A nanobody on a carbohydrate-binding domain: study problems in interface design

The target is a carbohydrate-binding module family 20 domain-containing protein from Kitasatospora cineracea, possibly shown as just one domain. Family 20 modules are best known for binding starch. The binder is a nanobody. Nothing here was tested at the bench: structures and effects on binding alike are a model's predictions.

Target sequence: MSSAPRRGDTAAAGTISPIDERWNVSDGAPAAAAFHATATTAYGQNPYLAGNLAELGGWDPAKAVPLTTGSGSYPVWSAGLQLPAGTPIAYEYLLKNPDGTVIWESGDNRTATTPPTGTFTADDTWR

Starting nanobody sequence: QVQLQESGGGLVQAGGSLRLSCTTSGLTLSYYVASWFRQAPGEEREFVGAISTSGGITDYADSVKGRFTISRDNAKNTFYLQMNSLKTEDTAVYYCAANLDFRRARSEKGAYWGQGTQVTVSS

Predicted starting complex, target first:
Amino acid sequence: MSSAPRRGDTAAAGTISPIDERWNVSDGAPAAAAFHATATTAYGQNPYLAGNLAELGGWDPAKAVPLTTGSGSYPVWSAGLQLPAGTPIAYEYLLKNPDGTVIWESGDNRTATTPPTGTFTADDTWR
Amino acid sequence: QVQLQESGGGLVQAGGSLRLSCTTSGLTLSYYVASWFRQAPGEEREFVGAISTSGGITDYADSVKGRFTISRDNAKNTFYLQMNSLKTEDTAVYYCAANLDFRRARSEKGAYWGQGTQVTVSS
């Protein structure tokens, strides 16, 4: 791509598929990313994913990606998103309490490089 | 090749102002936390401040809070340190750094570093 990425830009005119613009070319295409975090939570606590990339909120807890779970999946919390391919990332999980305070997981941040093609998957446990 | 290069250092009178720039190449600056450190002669290098990848969050050492401001221009792969109300204690070699981890930006781990620029504050 000689200019700005097409992902999330102006949608192609005419009959636009609900699938985003990635149908055009995979070169420079974002990688699908699936994050799974095992965490037991107290009543009213909700886990989030934060990291360096804009898609991960740029380390701002207010912009962190919410994780979700269901009765059949708890205590595994998940988020799916699109990240730039072939890109180094740093990320951590946090919990938001009902009173608005934030608890970050312990330890150094987690690091990975998104694949040049295909899906990035993280299977993590709250520390 | 990742390179960071500081500029804008020099001699300034106490109470004055100075603006440092860090020009980066070989990386996509918008993926990185940008930070400044300094080292006075005979002292350990100390954290000055950091700005998040998007620019929305900053962290400053207590000794510079309220006087120094970090900013970034990701389109130019450049970030800055505006130093106001300078004191002789601010005399040091100033280093710019880039890493992925804002929460541990005070640590020197995992950063790319510039070569340093001298700031001298005279009384």

Residues are numbered sequentially along each chain, not by an antibody scheme. The site on the target combines strand residues (G28, P84, T87, P88, I89, A90, E92, W104) with loop residues (D27, N52, L53, A54, G58, W59, D60, P61, G107, D108, N109). It offers two exposed tryptophans, several acidic side chains and some small nonpolar patches. The starting nanobody meets it with all three of its variable loops, CDR1 to CDR3. Each mutant below is built from the best design so far, and replaces it only if it is predicted to bind better.

Problem: Is the L100E, R103Y mutant a stronger or weaker binder than the best design so far?
Solution: Weaker, and by a large margin, the model predicts. Both positions lie in CDR3. In the starting design, L100 packs on the target's A90 and its backbone hydrogen-bonds to W59, while R103 packs on W104 and forms a salt bridge with E92. The mutant has no reliably predicted placement, so its new contacts cannot be read. A likely reason is charge: L100E puts an acid in a nonpolar spot, and R103Y removes the positive partner of E92. The pair cannot be separated here. The starting design stays the best so far.

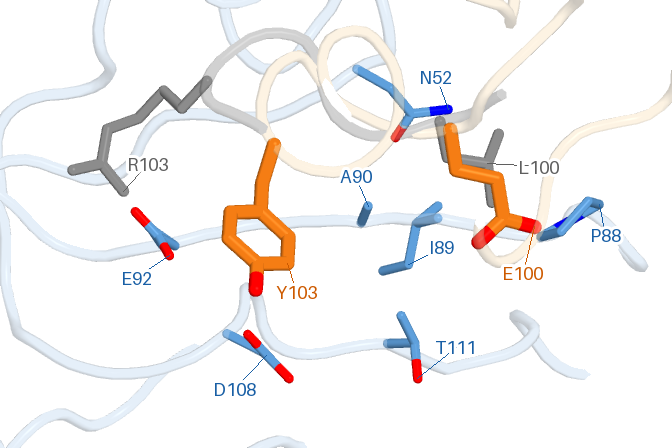
L100E and R103Y laid onto the earlier design's pose, near target residues P88, A90 and E92; old side chains are gray, new ones orange and target residues blue. Each close-up shows one of several predicted models, with close polar atoms joined by dashes; the text counts only contacts that most of the models share.

Problem: Does combining F102M with R103D improve complementarity at the interface with the target?
Solution: No, binding is predicted to worsen greatly. These are neighbors in CDR3. F102 packs on the target's W59, and R103 holds E92 by a salt bridge while resting on W104. Again the model cannot place the mutant with confidence. R103D probably hurts because it sets a negative charge where E92, also negative, had a positive partner. How much F102M adds is unknown. The mutant is dropped.

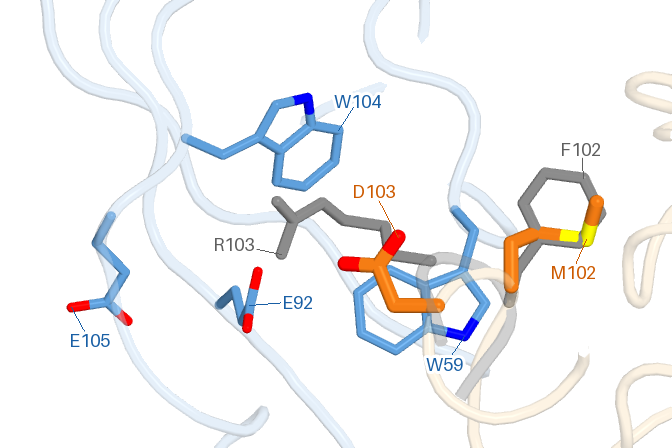
F102M and R103D laid onto the earlier design's pose, with target residues W59, E92, W104 and E105.

Problem: Explain whether the T53S, F102H mutant gains or loses affinity for the target compared with the best design so far.
Solution: It is predicted to lose affinity. In CDR2, T53 packs on the target's N52 and its side chain hydrogen-bonds to that residue's backbone; S53 keeps the hydrogen bond but not the packing. In CDR3, H102 still packs on W59 and adds hydrogen bonds to N109. The pose shifts, however. R103 leaves W104, and R104 loses its salt bridge with E92 and its hydrogen bond to the backbone of G107. The binder's D101 also ends up near the target's D108, and this like-charge pairing may be part of the cost. The starting design is kept.

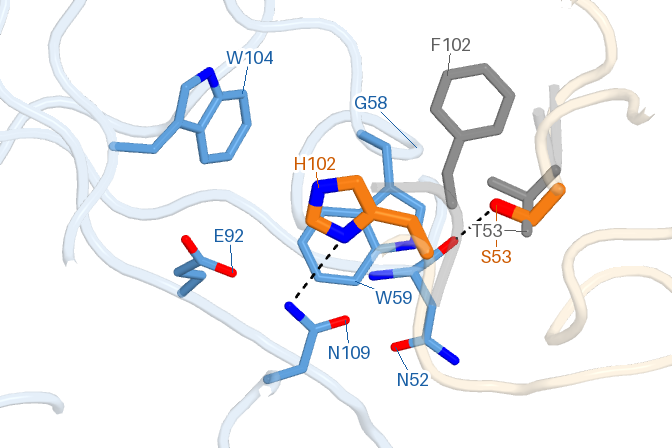
T53S and F102H, with target residues N52, W59, E92, W104 and N109.

Problem: Suppose D101F and R104Y were present. Would this binder become a poorer binder of the target?
Solution: Yes, a poorer one, according to the model. Both residues are in CDR3. D101 packs on the target's N109; F101 keeps that contact and adds W59 and A90. R104 begins with salt bridges to E92 and D108, a hydrogen bond to the backbone of G107 and packing on D108, whereas Y104 has no lasting contact with the target. The extra nonpolar packing at 101 apparently does not repay the loss of everything at 104, though the two mutations were not tried apart. The best design so far is unchanged.

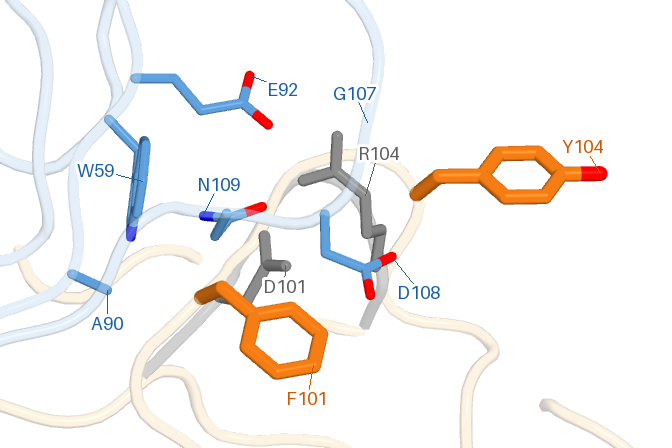
D101F and R104Y, with target residues W59, A90, E92, D108 and N109.

Problem: How does Y31N together with L100E look for binding?
Solution: Poor; binding is predicted to deteriorate badly. Y31, in CDR1, packs on the target's L53 and T87, and its backbone hydrogen-bonds to N52. L100, in CDR3, packs on A90. No trustworthy pose emerges for the mutant. Y31N swaps a large aromatic side chain for a small polar one, and L100E again brings charge to a nonpolar patch, so either could plausibly do harm. The starting design remains the reference.

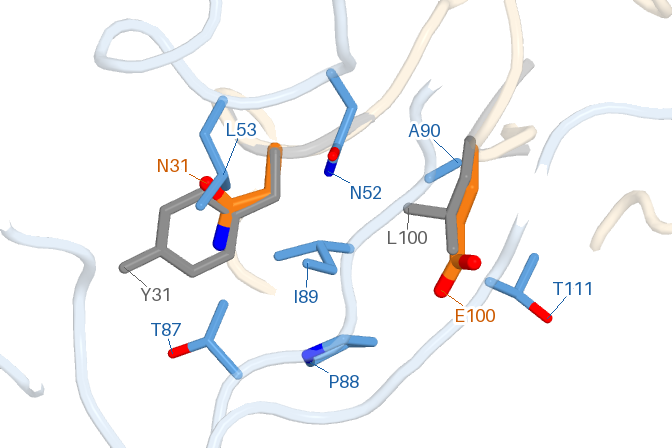
Y31N and L100E laid onto the earlier design's pose, near target residues N52, L53, T87, P88 and A90.

Problem: Does S52T with L100W leave binding unchanged?
Solution: No, binding is predicted to go down. S52, in CDR2, only grazes the target's G58, and T52 does little more, brushing G58 and W59. W100 keeps the backbone hydrogen bond to W59 and the packing on A90, and also reaches N52 and P88. Yet R104 loses both its packing on D108 and its salt bridge there. Tryptophan's bulk may be displacing neighboring contacts even as it makes its own. The mutant is not carried forward.

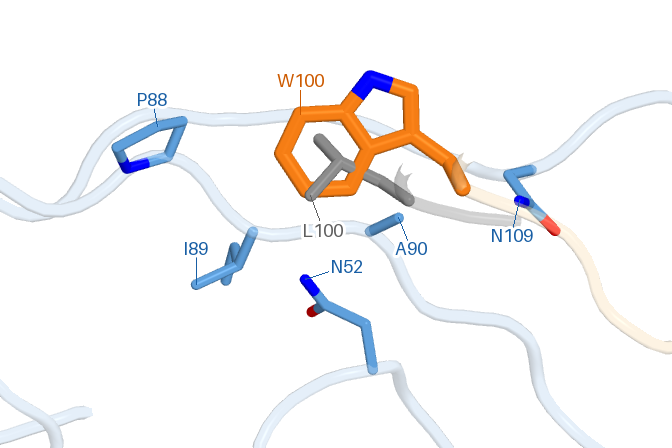
L100W, with target residues N52, P88, I89, A90 and N109.

Problem: Is the S52T, R104H mutant a stronger or weaker binder than the best design so far?
Solution: Neither; it is predicted to be about on par. T52 again touches the target only lightly. H104 still packs on the target's D108, but the salt bridges with E92 and D108 and the hydrogen bond to the backbone of G107 are gone. Elsewhere, D101 gains a hydrogen bond to N109, which may offset part of the loss. Position 104 thus seems to tolerate histidine, at least in this pairing. With no predicted gain, the starting design stays in place.

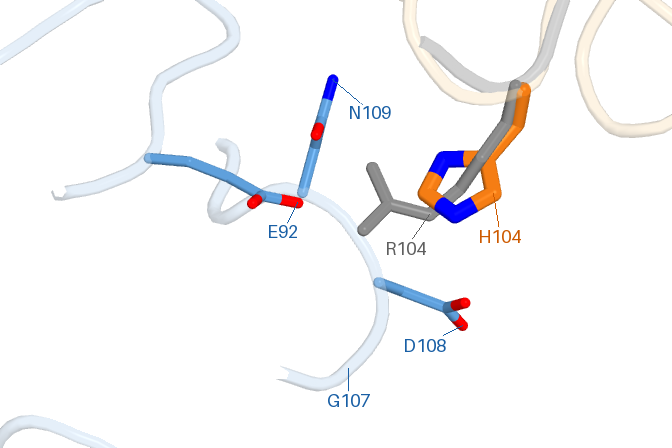
R104H, with target residues E92, G107, D108 and N109.

Problem: Does Y31R with N99G improve complementarity at the interface with the target?
Solution: Yes, binding is predicted to improve. In CDR1, R31 keeps the backbone hydrogen bond to the target's N52 and the packing on L53 and T87, then adds packing on P84 and a salt bridge with D27. Position 99, in CDR3, has no steady contact before or after. Nearby, S54 gains packing and a backbone-to-backbone hydrogen bond with G58, and L100 packs on P88. Opposite charges at R31 and D27 are a likely source of the gain, but any share due to N99G cannot be ruled out. This mutant becomes the best design so far, and both mutations are carried forward.

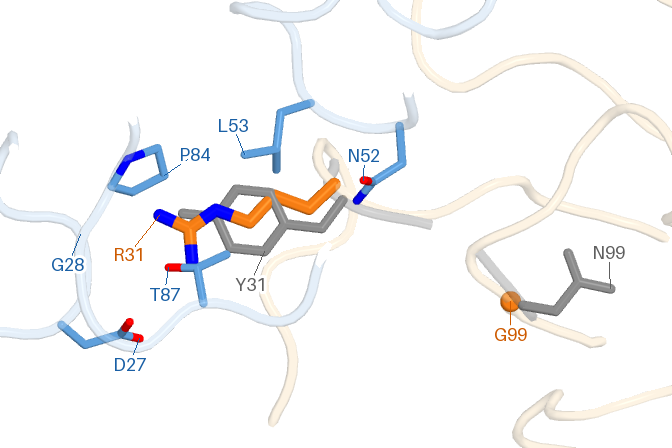
Y31R and N99G, with target residues D27, N52, L53, P84 and T87.

Problem: Explain whether the Y32M, D101E mutant gains or loses affinity for the target compared with the best design so far.
Solution: It is predicted to lose affinity. Y32, in CDR1, makes only a marginal contact with the target's P88, and M32 makes no steady one. In CDR3, D101 both packs on N109 and hydrogen-bonds to it; E101 keeps only the packing. Since D101E preserves the charge, the extra length of glutamate may be what costs the hydrogen bond. The mutations came together, so the blame is shared. The Y31R, N99G design stays the best.

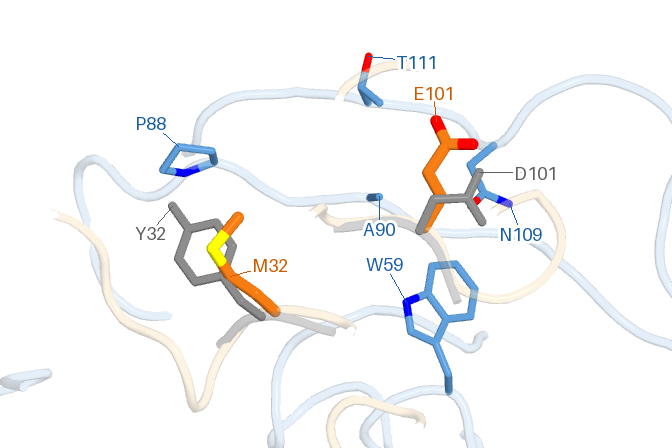
Y32M and D101E, with target residues W59, P88, A90 and N109.

Problem: Suppose S54G and L100G were present. Would this binder become a poorer binder of the target?
Solution: Yes, a far poorer one, by prediction. S54, in CDR2, packs on the target's G58 and pairs with it backbone to backbone. L100, in CDR3, packs on P88, with its backbone hydrogen-bonded to W59. The mutant's pose is too uncertain to interpret. Glycine has no side chain, so L100G gives up the nonpolar group that met P88, a probable cause of harm; the part played by S54G is unclear. Both mutations are discarded.

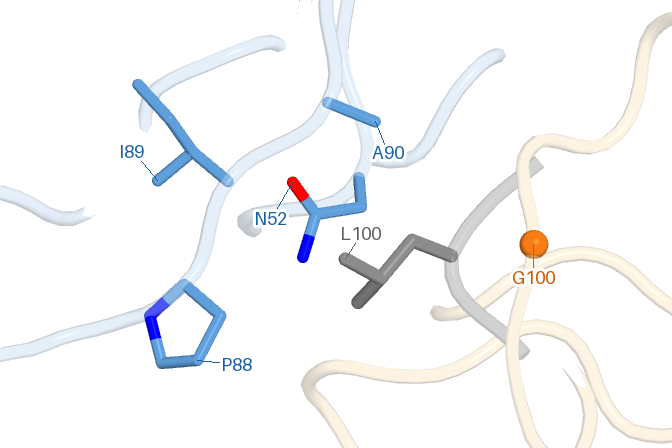
L100G laid onto the earlier design's pose, with target residues N52, P88, I89 and A90.

Problem: How does R103G look for binding?
Solution: Poor; a large loss of binding is predicted. This single mutation in CDR3 removes the salt bridge with the target's E92 and the packing on W104, and G103 has no steady contact in their place. The pose shifts too: S54 loses its contacts with G58, and R104 no longer packs on D108, though it gains a hydrogen bond to the backbone of E105. Because nothing else was mutated, the drop can be assigned to position 103, where glycine offers neither charge nor bulk. R103 is retained.

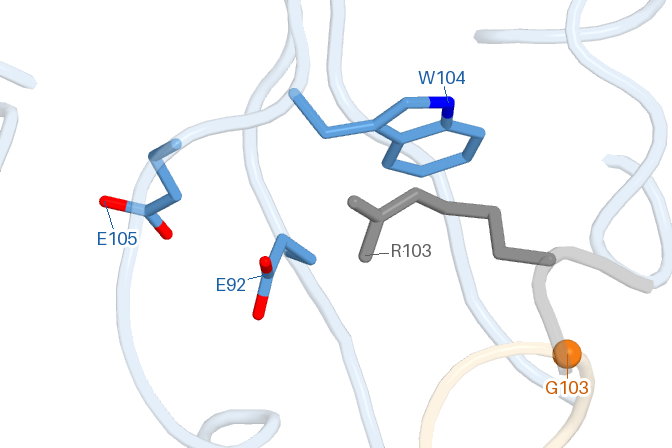
R103G, with target residues E92, W104 and E105.

Problem: Does R31K with Y112G leave binding unchanged?
Solution: No, binding is predicted to go down sharply. R31, in CDR1, has the salt bridge with the target's D27, a backbone hydrogen bond to N52 and packing on L53, P84 and T87. Y112, in CDR3, has no steady contact with the target. The mutant cannot be placed confidently. Lysine keeps the positive charge, so charge alone does not account for the drop, and the contacts do not show which mutation is responsible. R31 and Y112 both stay.

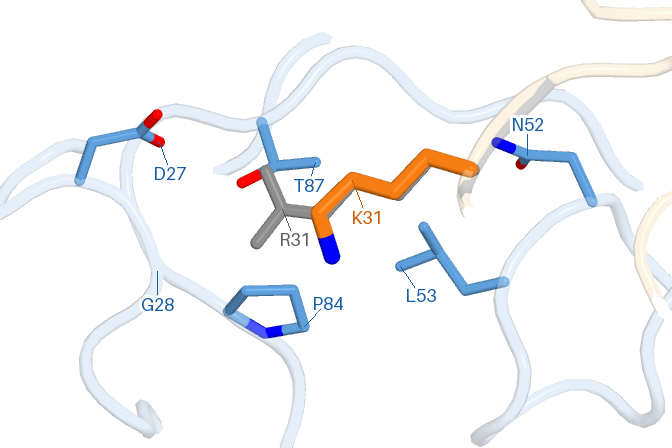
R31K laid onto the earlier design's pose, with target residues D27, N52, L53, P84 and T87.

Problem: Is the R103L mutant a stronger or weaker binder than the best design so far?
Solution: Much weaker, the model predicts. R103 both packs on the target's W104 and pairs with the acid E92. Leucine could in principle supply nonpolar contact but has no charge to offer E92, which probably explains much of the loss. No dependable pose is available to show what L103 touches. As the only mutation, it carries the result alone, and R103 is kept.

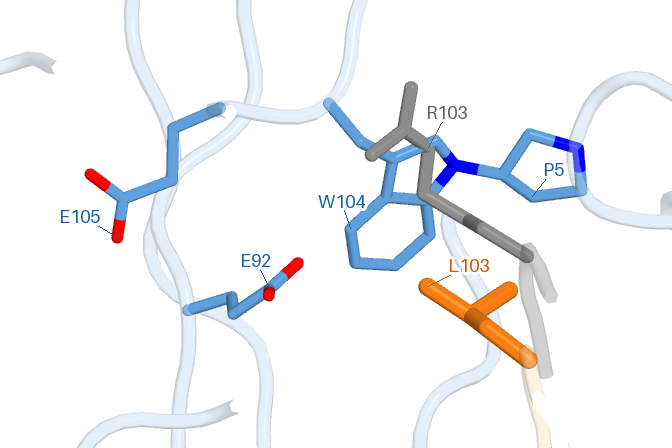
R103L, with target residues P5, E92, W104 and E105.

Problem: Does T53H with R104G improve complementarity at the interface with the target?
Solution: No, binding is predicted to worsen greatly. T53, in CDR2, packs on the target's N52 and G58, and its side chain hydrogen-bonds to the backbone of N52. R104, in CDR3, reaches E92, G107, D108 and N109. The mutant's placement is unreliable. R104G strips away a whole charged side chain, a likely loss beside two acids, while T53H puts a bulkier group into a small polar contact. Their separate effects are unknown, and neither is adopted.

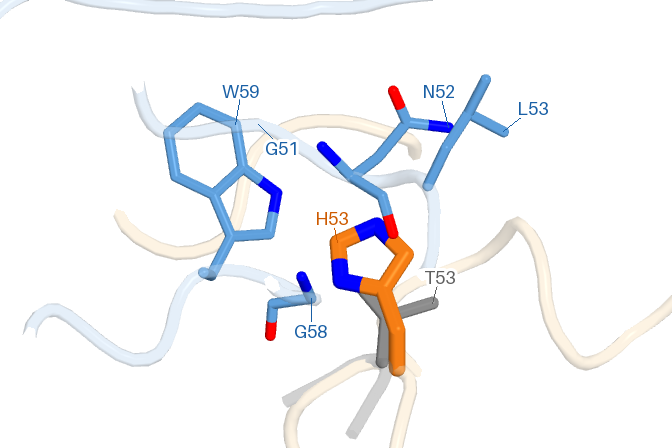
T53H laid onto the earlier design's pose, with target residues N52, L53, G58 and W59.

Problem: Explain whether the L100R mutant gains or loses affinity for the target compared with the best design so far.
Solution: It is predicted to lose a great deal of affinity. L100 packs on the target's P88, and its backbone hydrogen-bonds to W59. The model finds no convincing pose with arginine there. This mutation stands alone, so the drop belongs to position 100. The probable reason is that a long, charged side chain suits this nonpolar patch badly. L100 remains.

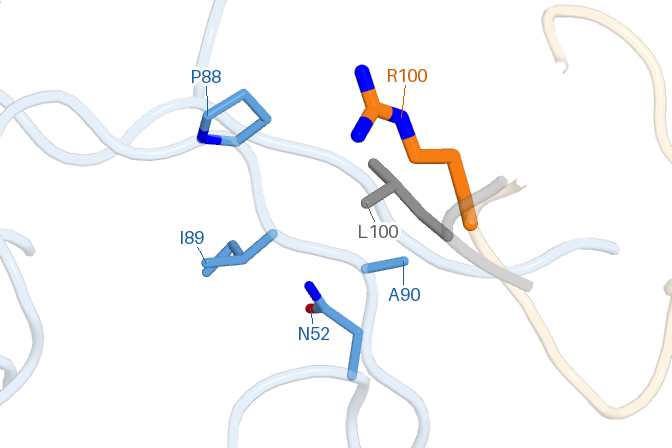
L100R laid onto the earlier design's pose, with target residues N52, P88, I89 and A90.

Problem: Suppose F102I were present. Would this binder become a poorer binder of the target?
Solution: Yes, a much poorer one, by prediction. F102 packs on the target's W59, and I102 does so as well, so the list of contacts does not explain the size of the fall. What changes is the character of the side chain: isoleucine is nonpolar but not aromatic, and W59 may favor an aromatic partner. The mutation was made alone, so the loss is its own. F102 is kept.

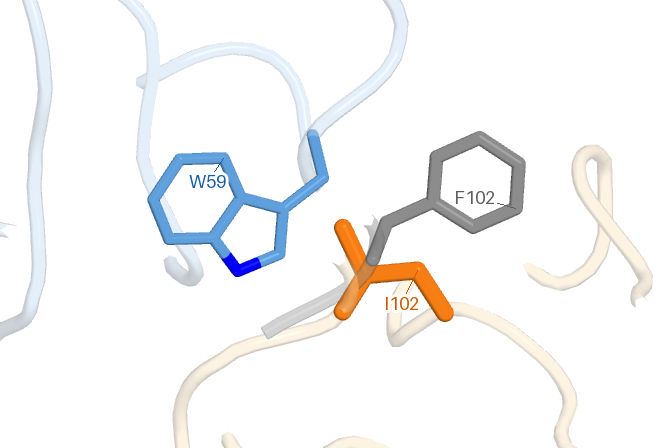
F102I, with target residue W59.

Problem: How does I57R with R104K look for binding?
Solution: Poor; binding is predicted to deteriorate severely. I57, in CDR2, packs on the target's D60, while R57 turns to P61 and W104, and R103 loses its own packing on W104. In CDR3, K104 keeps the salt bridge and packing with D108 but gives up the contacts with E92, G107 and N109. Those losses are not a full explanation, since R104H also gave up the contacts with E92 and G107 in an earlier pairing at little predicted cost. Which mutation does more damage stays open. The best design so far is unchanged.

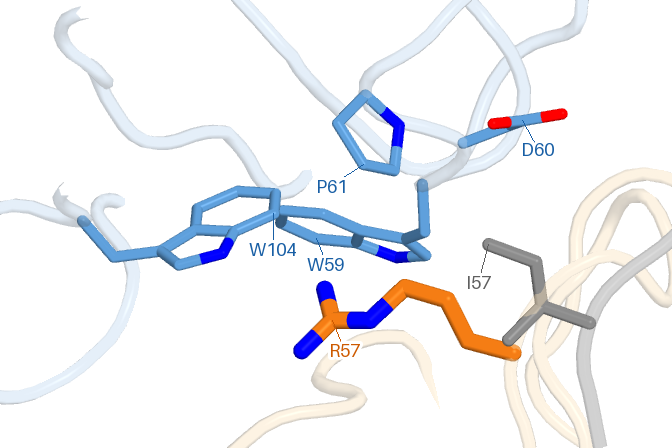
I57R, with target residues W59, D60, P61 and W104.

Problem: Does S54Q leave binding unchanged?
Solution: No, binding is predicted to go up. In CDR2, S54 packs on the target's G58 and shares a backbone-to-backbone hydrogen bond with it. Q54 gives up both and packs on the target's A54 instead. Alongside, I57 gains packing on W59, while T53 loses its contact with G58. The longer glutamine side chain probably gains more from its new contact than the old ones were worth, though the contacts alone do not prove it. As a single mutation it earns the credit, and it joins Y31R and N99G in the best design so far.

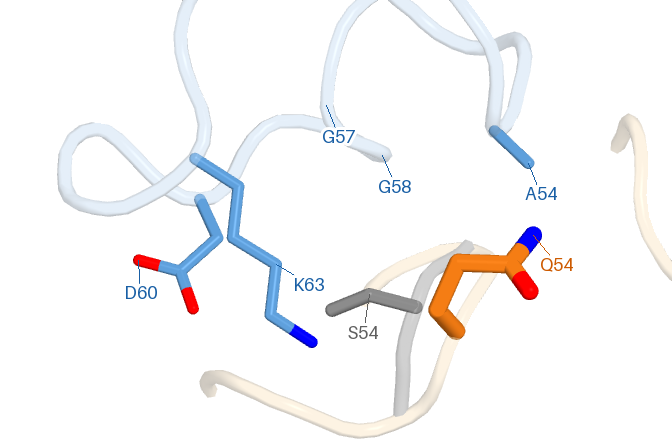
S54Q, with target residues A54, G58, D60 and K63.

This last mutant is the best design overall, carrying Y31R, N99G and S54Q, and it is predicted to bind far better than the starting nanobody.

Final sequence: QVQLQESGGGLVQAGGSLRLSCTTSGLTLSRYVASWFRQAPGEEREFVGAISTQGGITDYADSVKGRFTISRDNAKNTFYLQMNSLKTEDTAVYYCAAGLDFRRARSEKGAYWGQGTQVTVSS

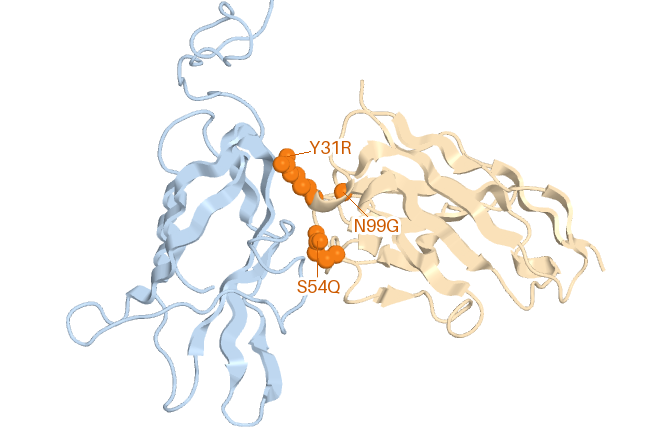
The whole final complex, with the target pale blue, the binder pale orange and the side chains that differ from the start shown as orange spheres.

What does this target want from a binder? The predictions favor a CDR3 built around R103, which answers E92 with charge and W104 with packing. Glycine and leucine each fail there alone, and tyrosine and aspartate fail in company. Position 100 favors leucine, a mid-sized nonpolar side chain: arginine alone is strongly disfavored, and every pair containing glutamate, glycine or tryptophan also does worse. Position 102 favors phenylalanine against W59. Isoleucine is a poor substitute, and the pairs with methionine or histidine lose as well.

Around this core, the evidence is softer. Arginine at 31 suits the acidic D27 and its nonpolar neighbors, but its gain came with N99G, and the failure of lysine came with Y112G. Glutamine at 54 is supported on its own. Keeping D101, T53 and I57 looks prudent, although each was altered only in pairs. At 104, arginine makes the most contacts, yet histidine looks tolerable, while the pairs with tyrosine, lysine or glycine do worse. Above all, the predictions advise against charge at position 100, against losing the positive charge at 103, and against trading away the aromatic ring at 102.